# An antibody Fv against the exodeoxyribonuclease VII small subunit

The target's only histidine sat on a helix lined with glutamates, where the heavy and light chains of the antibody both reached it. That target was the small subunit of exodeoxyribonuclease VII from Bacteroidales. None of these binders was made or assayed, so every structure and binding effect is a prediction.

Target sequence: MEEDINKLTYSEAVGELEHIVQQMQSNDCSIDNLSKLTARSLQLLKVCKAKLTTTDEELKKILKELDDNK

Starting Fv: VH: QVQLVESGAEVKKPGSSVKVSCKASGGRFRYFLVSWVRQAPGRGLEWMGRFLVAYDKANYAQNFPGRVTITADKSTSTVYMELRSLTSDDTAVYYCARTLPSGAMYVWGQGTMVTVSS VL: AIRMTQSPSTLSASVGDRVTITCRASQTVYDRLAWYQQKPGKAPKLLIYDADILESGVPSRFSGSGSGTEFTLTISSLQPDDFATYYCQQGDEDGLSTFGQGTRLEIK

Predicted structure:
Amino acid sequence: MEEDINKLTYSEAVGELEHIVQQMQSNDCSIDNLSKLTARSLQLLKVCKAKLTTTDEELKKILKELDDNK
Amino acid sequence: QVQLVESGAEVKKPGSSVKVSCKASGGRFRYFLVSWVRQAPGRGLEWMGRFLVAYDKANYAQNFPGRVTITADKSTSTVYMELRSLTSDDTAVYYCARTLPSGAMYVWGQGTMVTVSS
Amino acid sequence: AIRMTQSPSTLSASVGDRVTITCRASQTVYDRLAWYQQKPGKAPKLLIYDADILESGVPSRFSGSGSGTEFTLTISSLQPDDFATYYCQQGDEDGLSTFGQGTRLEIK
């Protein structure tokens, strides 16, 4: 049931990552969803890294914010 | 938390245009994908189009040929939907929604009632 | 455009019942399927996305299943707050989207 994640634009992948992080930080996140969300987030990070060409600074900022929120 | 606040209700005459605004707060507006959906009284949901802010790119439903324009202003974190050549069939509540790439709409504006009457 | 057909159009049920609503796509949408709940005078609320992922804050009695062209929303034990209209919705590879026509769930 995987989408072709490689068809996402950089902006779409970052937007989806933001949603997944909010989902994971929620008190309502079910254990069943957590596994799927974790796998999806790892795939999205790989896509972002592979698509990174000229906006490296913005990705670094987002990654720093994710680390700071842990 | 991301919130979307839409502009107020409008009463329009046939043949005119309406431009509804959708102001975002929270999140990183640059990475937003925003959809517009309308609902005529007593009717179902009708997808109108979407806008990918980072690329200034829109996709439109085919049932509004040439009548819809969706734009964004990054400086005010606002998305706009303009519907032209209004008829009474365009009387509806217009929603904006922050959207995943898969199309799922997880944050909604409160809706803007647009009434088209002579 | 991909057509989405929901069944039934109207469903009468009692508190405590298990209810299912079906959505069929005219061509495969893979798992790009969402379910929404809407009450009169309010914006729709996302329940399920990617066919089977529960949105944050949605009660666990809601679940989604299916892939490809046939999808199901299930409410395992109907509560008074669940009487509403339900919509399925797909997003395609070209960034276009369509909704099903809706299913009105009413008290029996």

Numbering runs sequentially along each chain. Binder residues are marked heavy or light, and all others belong to the target. Each variant was built on the best design so far, the incumbent, and compared with it.

## Light CDR-L2 and heavy CDR-H2

The first variant put asparagine in place of light Asp52, which formed a salt bridge with Lys36, and valine in place of light Ile53, which lay against the same lysine. Predicted binding fell relative to the starting design. No reliable bound arrangement emerged. Losing the charge pair was a plausible cause, but the two changes could not be separated.

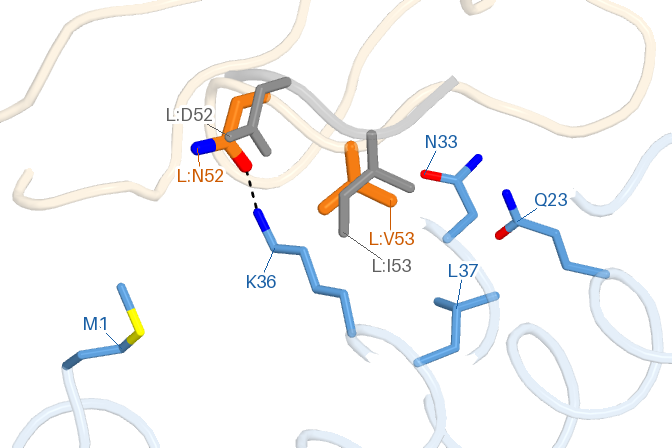
Asparagine and valine in place of light Asp52 and Ile53 near Lys36, with old side chains gray, new ones orange and target residues blue. These views use one predicted model apiece and draw its polar contacts as dashes; the text follows the consensus of the predictions, so the two can differ.

Next came glycine in place of heavy Ala54, which grazed Ser11, and leucine in place of light Ile53, beside Lys36. The computed affinity came out ahead, and this variant became the incumbent. Both new residues kept the old contacts. Elsewhere, heavy Tyr55 gained a hydrogen bond to the Tyr10 backbone and light Ser56 settled against Gln23, while light Tyr49 and light Leu54 lost hydrogen bonds to that glutamine. A small reseating may have helped, though neither change could be credited alone.

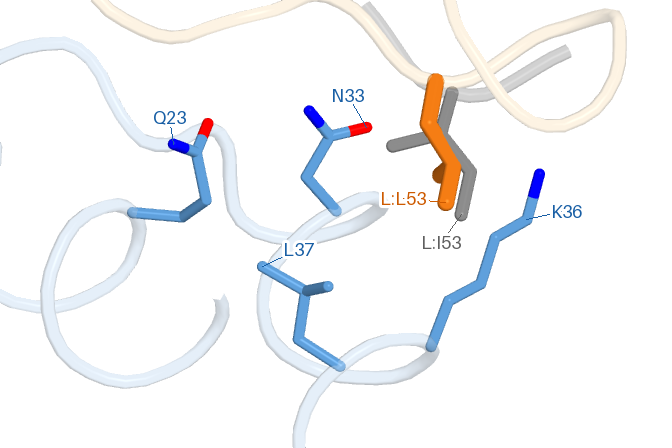
Leucine in place of light Ile53, with Asn33, Lys36 and Leu37.

Alanine in place of light Leu53 trimmed the side chain resting on Lys36. This was expected to leave binding about as it was, and the leucine stayed. Alanine made no lasting contact, and the salt bridge from light Asp52 also disappeared, suggesting that neither interaction with Lys36 was essential here.

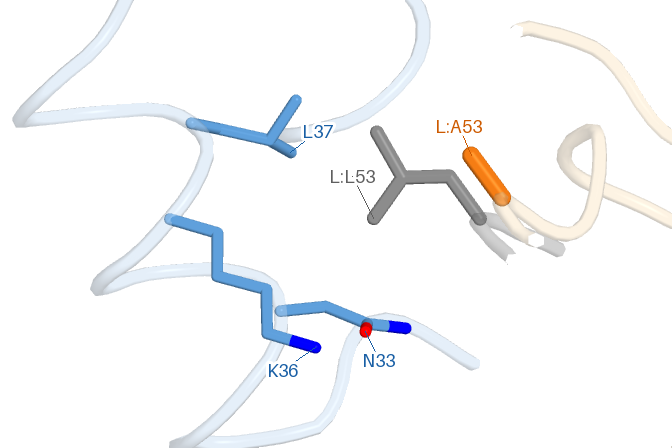
Alanine in place of light Leu53, with Asn33, Lys36 and Leu37.

## Heavy CDR-H1

Histidine went in place of heavy Leu33, which only brushed Glu12. In the model, the binder appeared to hold the target far less tightly, and the change was dropped. No dependable complex was found. So light a contact did not explain the loss; the leucine may have supported the surrounding loops in a way a polar ring could not.

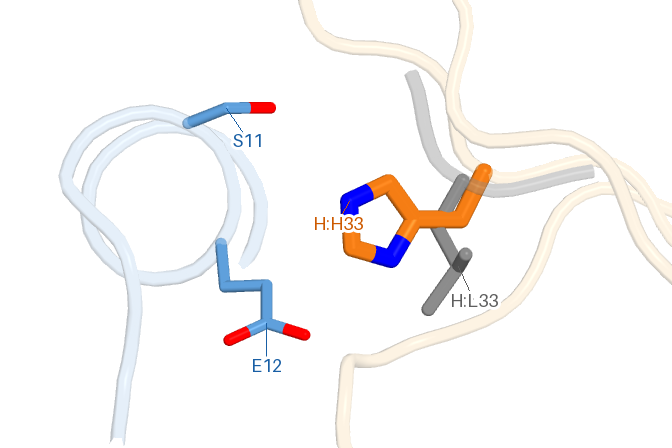
Histidine in place of heavy Leu33, with Ser11 and Glu12.

Asparagine in place of heavy Arg28 removed a side chain that touched Glu18, paired with Glu58 and lay near the positive Lys61. The predicted complex stayed about as strong, and the arginine remained. Asparagine still touched Glu58, while light Arg32 gained a salt bridge to Glu3. Lost attraction and relieved repulsion may have roughly cancelled.

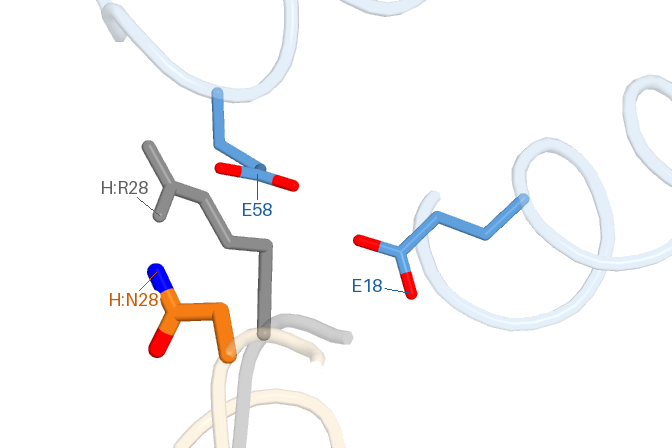
Asparagine in place of heavy Arg28, with Glu18 and Glu58.

## The light chain near His19 and Gln23, and heavy CDR-H3

Leucine was tried in place of light Tyr49, a framework residue lying against His19. Per the model, binding moved downward, so the tyrosine stayed. Leucine still reached His19, but light Ser56 lost its packing against Gln23 and heavy Arg28 its bridge to Glu58. A flat aromatic ring probably suited the histidine better than a branched chain.

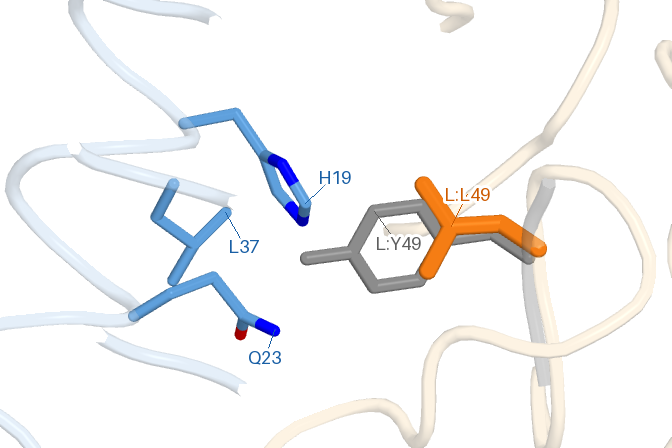
Leucine in place of light Tyr49, with His19, Gln23 and Leu37.

Arginine went in place of both heavy Ser102, which had no stable contact, and light Ser56, which packed against and hydrogen-bonded to Gln23. Predicted affinity came out ahead of the incumbent, and both changes were carried forward. Heavy Arg102 formed a salt bridge with Glu3, despite lying near Arg40. Light Arg56 kept the backbone hydrogen bond to Gln23 and leaned on Ser26. The longer reach of either arginine may have outweighed contacts lost by heavy Tyr31 and light Gly57.

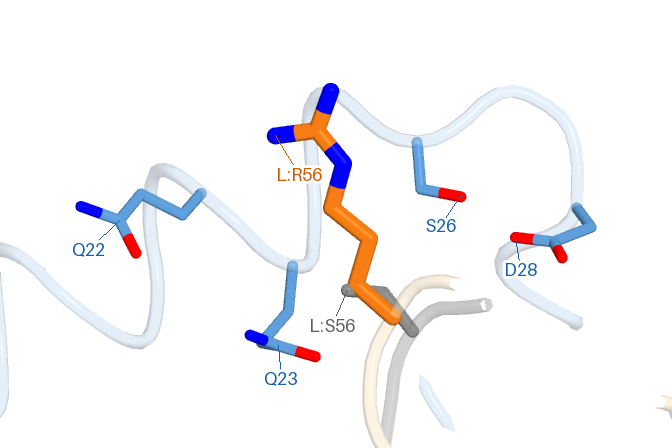
Arginine in place of light Ser56, with Gln22, Gln23, Ser26 and Asp28.

## The heavy chain around Thr9 and Glu12

Serine in place of heavy Tyr55 removed a ring that covered Thr9 and Ser11 and hydrogen-bonded to the Tyr10 backbone. Binding was expected to remain much the same, and the incumbent stood. Serine only skimmed Thr9, so the ring's contacts apparently brought little net benefit.

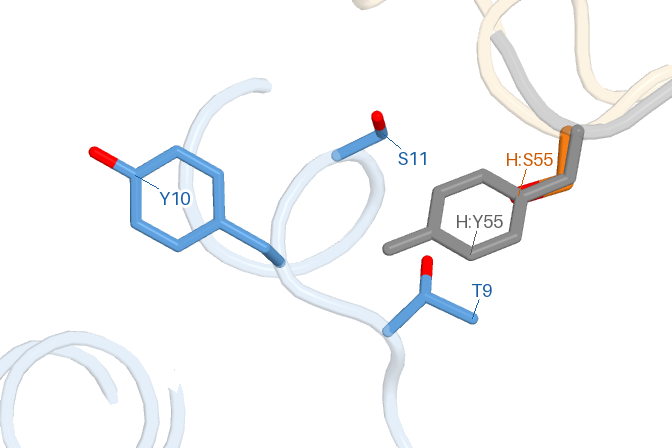
Serine in place of heavy Tyr55, with Thr9, Tyr10 and Ser11.

Another variant combined phenylalanine in place of heavy Leu52, which touched Thr9 and Glu12, with glutamine in place of heavy Arg102, the partner of Glu3. The modelled binder appeared to bind far less tightly and was set aside. Phenylalanine added contact with Ser11, but heavy Tyr31 and heavy Tyr55 lost their hold on Tyr10. Glutamine gave up Glu3 and scarcely met Glu16. Crowding by the ring, the missing charge, or both could have been responsible.

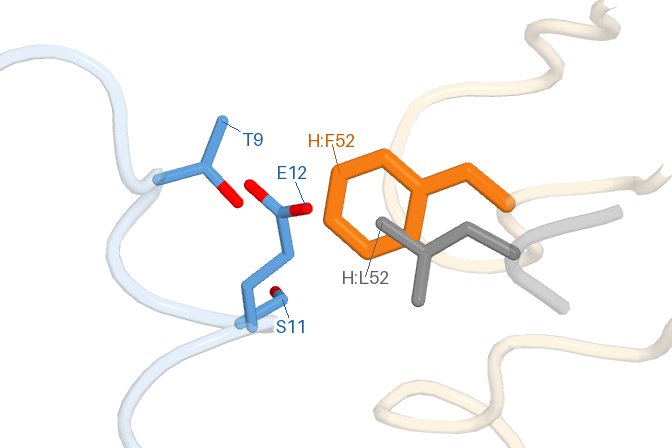
Phenylalanine in place of heavy Leu52, with Thr9, Ser11 and Glu12.

## Light CDR-L2 beside Asn33

Isoleucine went in place of light Leu54, which made glancing contact with Gln23 and Asn33. The computed complex held about as before, and the change was not kept. A backbone hydrogen bond to Asn33 appeared, but the branching of this side chain seemed to matter little.

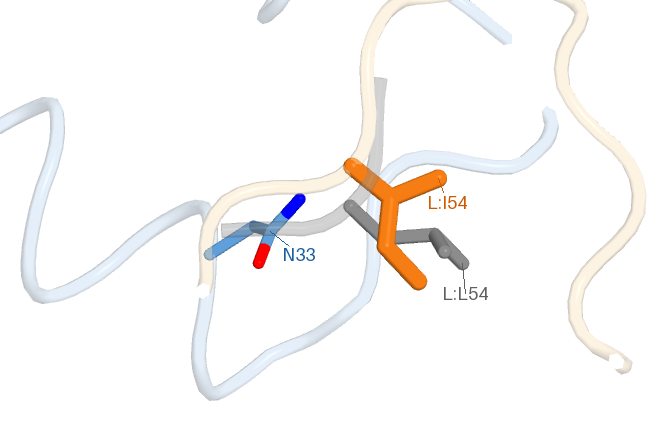
Isoleucine in place of light Leu54, with Asn33.

Tyrosine in place of light Leu53 enlarged the residue lying on Asn33 and Lys36. Modelled binding moved downward, and leucine was retained. The ring touched Lys36 and Leu37 but left Asn33. Since alanine had been tolerated earlier, awkward bulk was a likelier cause than the lost contact.

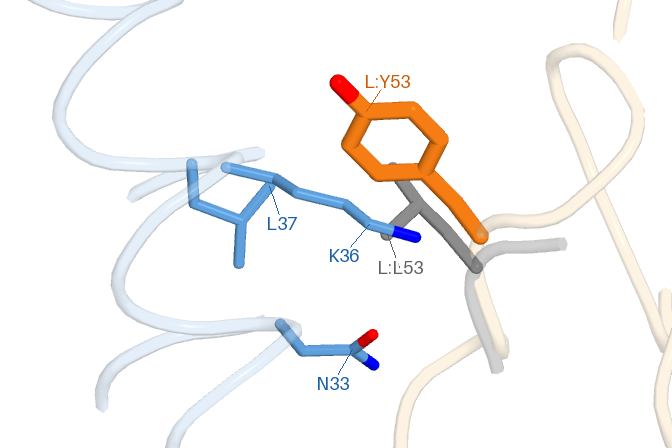
Tyrosine in place of light Leu53, with Asn33, Lys36 and Leu37.

## Along the glutamate-rich helix

Serine was tried in place of heavy Arg28, which now formed a salt bridge with Glu18. Predicted affinity came out even, leaving the incumbent unchanged. Serine found no regular partner, and heavy Arg102 lost its bridge to Glu3. Neither pairing seemed decisive, perhaps in part because heavy Arg98 also served Glu18.

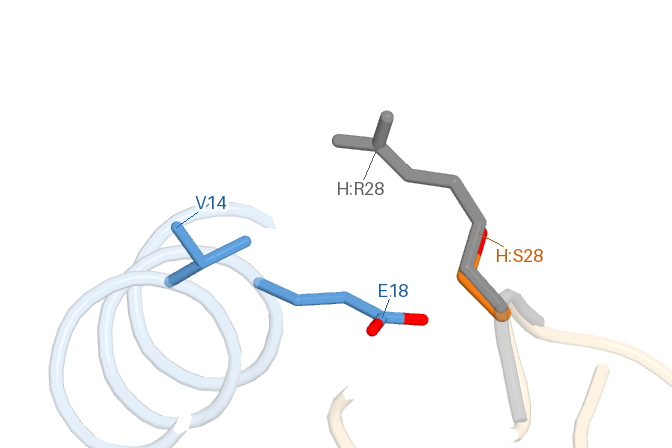
Serine in place of heavy Arg28, with Val14 and Glu18.

Asparagine in place of heavy Pro101, which nestled against Leu8, Glu12 and Glu16, came with leucine in place of light Tyr49, beside His19. The pair was expected to weaken binding greatly and was discarded. Asparagine still touched Leu8 and Glu12 and hydrogen-bonded to Glu16, and leucine still met His19, but heavy Arg102 lost its packing against Glu3. The leucine had been unfavorable alone on an earlier incumbent, and losing the rigid proline probably added to the cost.

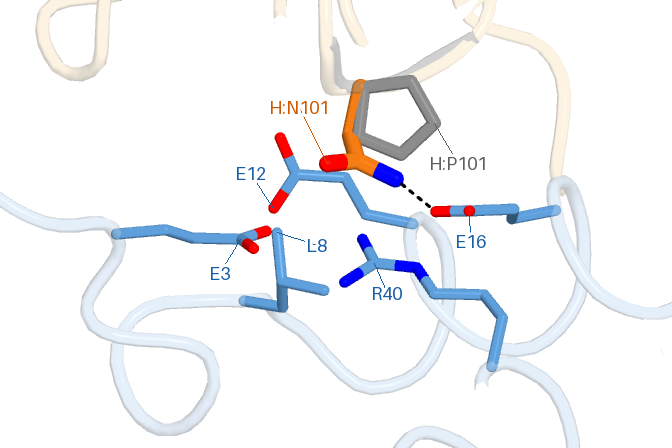
Asparagine in place of heavy Pro101, with Glu3, Leu8, Glu12 and Glu16.

Tyrosine in place of heavy Arg28, the partner of Glu18, was paired with glycine in place of light Tyr30, which grazed Met1. The binder appeared in the model to bind just as tightly, and neither change was adopted. Neither new residue held a contact, consistent with both positions being peripheral.

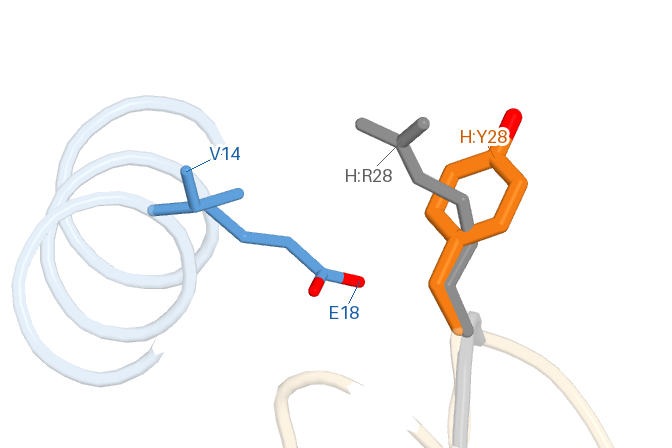
Tyrosine in place of heavy Arg28, with Val14 and Glu18.

Histidine in place of heavy Arg50 and valine in place of heavy Arg102 altered the residues bridging to Glu12 and Glu3, respectively. With these changes the predicted complex weakened sharply, so both arginines stayed. Neither replacement engaged the target steadily, and new heavy CDR-H1 contacts with Glu58 did not compensate. Removing positive charge from an acidic surface was the likely cause, though each arginine's share was unknown.

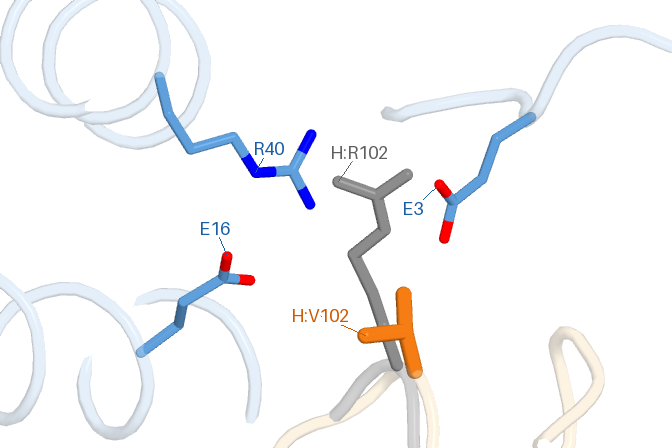
Valine in place of heavy Arg102, with Glu3, Glu16 and Arg40.

## The start of the helix, at Leu8 and Thr9

Aspartate went in place of heavy Tyr55, which lay over Thr9 and Ser11 and bonded to the Tyr10 backbone. Per the model, binding moved upward, making this the incumbent. Aspartate hydrogen-bonded to both Thr9 and Ser11 and stayed against Thr9, from which heavy Leu52 withdrew. A short acceptor plausibly suited these hydroxyl-bearing residues at the helix's amino end.

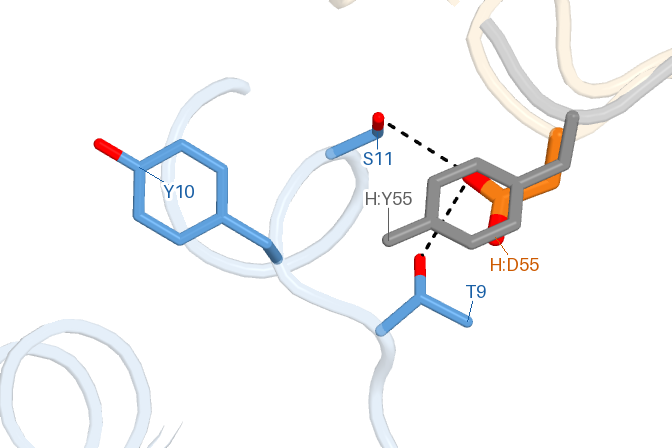
Aspartate in place of heavy Tyr55, with Thr9, Tyr10 and Ser11.

Serine in place of heavy Pro101 changed the residue set against Leu8, Glu12 and Glu16. Computed affinity came out behind, and proline was kept. Serine touched Glu12 and hydrogen-bonded to Glu16 but lost Leu8. As with asparagine, a polar bond seemed a poor exchange for proline's shape and stiffness.

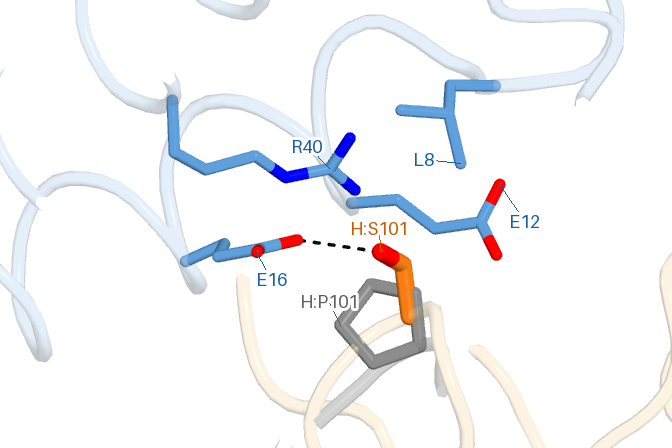
Serine in place of heavy Pro101, with Leu8, Glu12 and Glu16.

Asparagine in place of heavy Asp55, bonded to Thr9 and Ser11, came with serine in place of light Tyr30, which now rested on Met1. The changes were expected to leave binding about level and were not carried forward. Asparagine kept the Ser11 bond and touched Thr9 without bonding, serine let go of Met1, and heavy Leu52 regained Thr9. This hinted that size and hydrogen bonding mattered more than charge at heavy position 55.

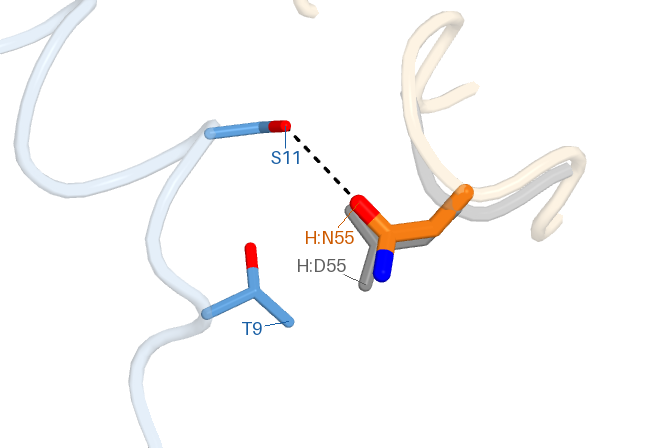
Asparagine in place of heavy Asp55, with Thr9 and Ser11.

## The whole interface

The best design carried glycine in place of heavy Ala54, aspartate in place of heavy Tyr55, arginine in place of heavy Ser102, leucine in place of light Ile53 and arginine in place of light Ser56. It was predicted to bind far better than the start, with a confidently modelled interface.

Final Fv: VH: QVQLVESGAEVKKPGSSVKVSCKASGGRFRYFLVSWVRQAPGRGLEWMGRFLVGDDKANYAQNFPGRVTITADKSTSTVYMELRSLTSDDTAVYYCARTLPRGAMYVWGQGTMVTVSS VL: AIRMTQSPSTLSASVGDRVTITCRASQTVYDRLAWYQQKPGKAPKLLIYDADLLERGVPSRFSGSGSGTEFTLTISSLQPDDFATYYCQQGDEDGLSTFGQGTRLEIK

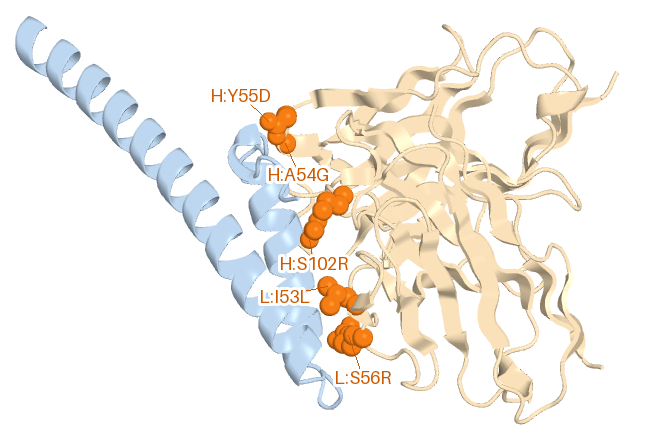
The final complex, with the target pale blue, the binder pale orange and side chains that differ from the start as orange spheres.

The predictions favored positive charge facing the target's glutamates, with heavy Arg50 at Glu12, heavy Arg98 at Glu18 and heavy Arg102 at Glu3. None was tested alone, and the last touched Glu3 without a salt bridge in the final model. They also favored rigid heavy Pro101 against Leu8 and the helix, aromatic light Tyr49 at His19, and a short hydrogen-bond acceptor at heavy position 55. Heavy Tyr31, Leu100 and Tyr106 supplied further packing, and light Glu55 bonded to His19 and Gln23, though these were never varied.

Heavy position 28 and light positions 30 and 54 tolerated the changes tried. The predictions argued against histidine at heavy position 33, small polar residues at heavy position 101, leucine at light position 49 and a large ring at light position 53. Phenylalanine at heavy position 52, asparagine at light position 52 and valine at light position 53 also warranted caution, though each appeared only alongside another change.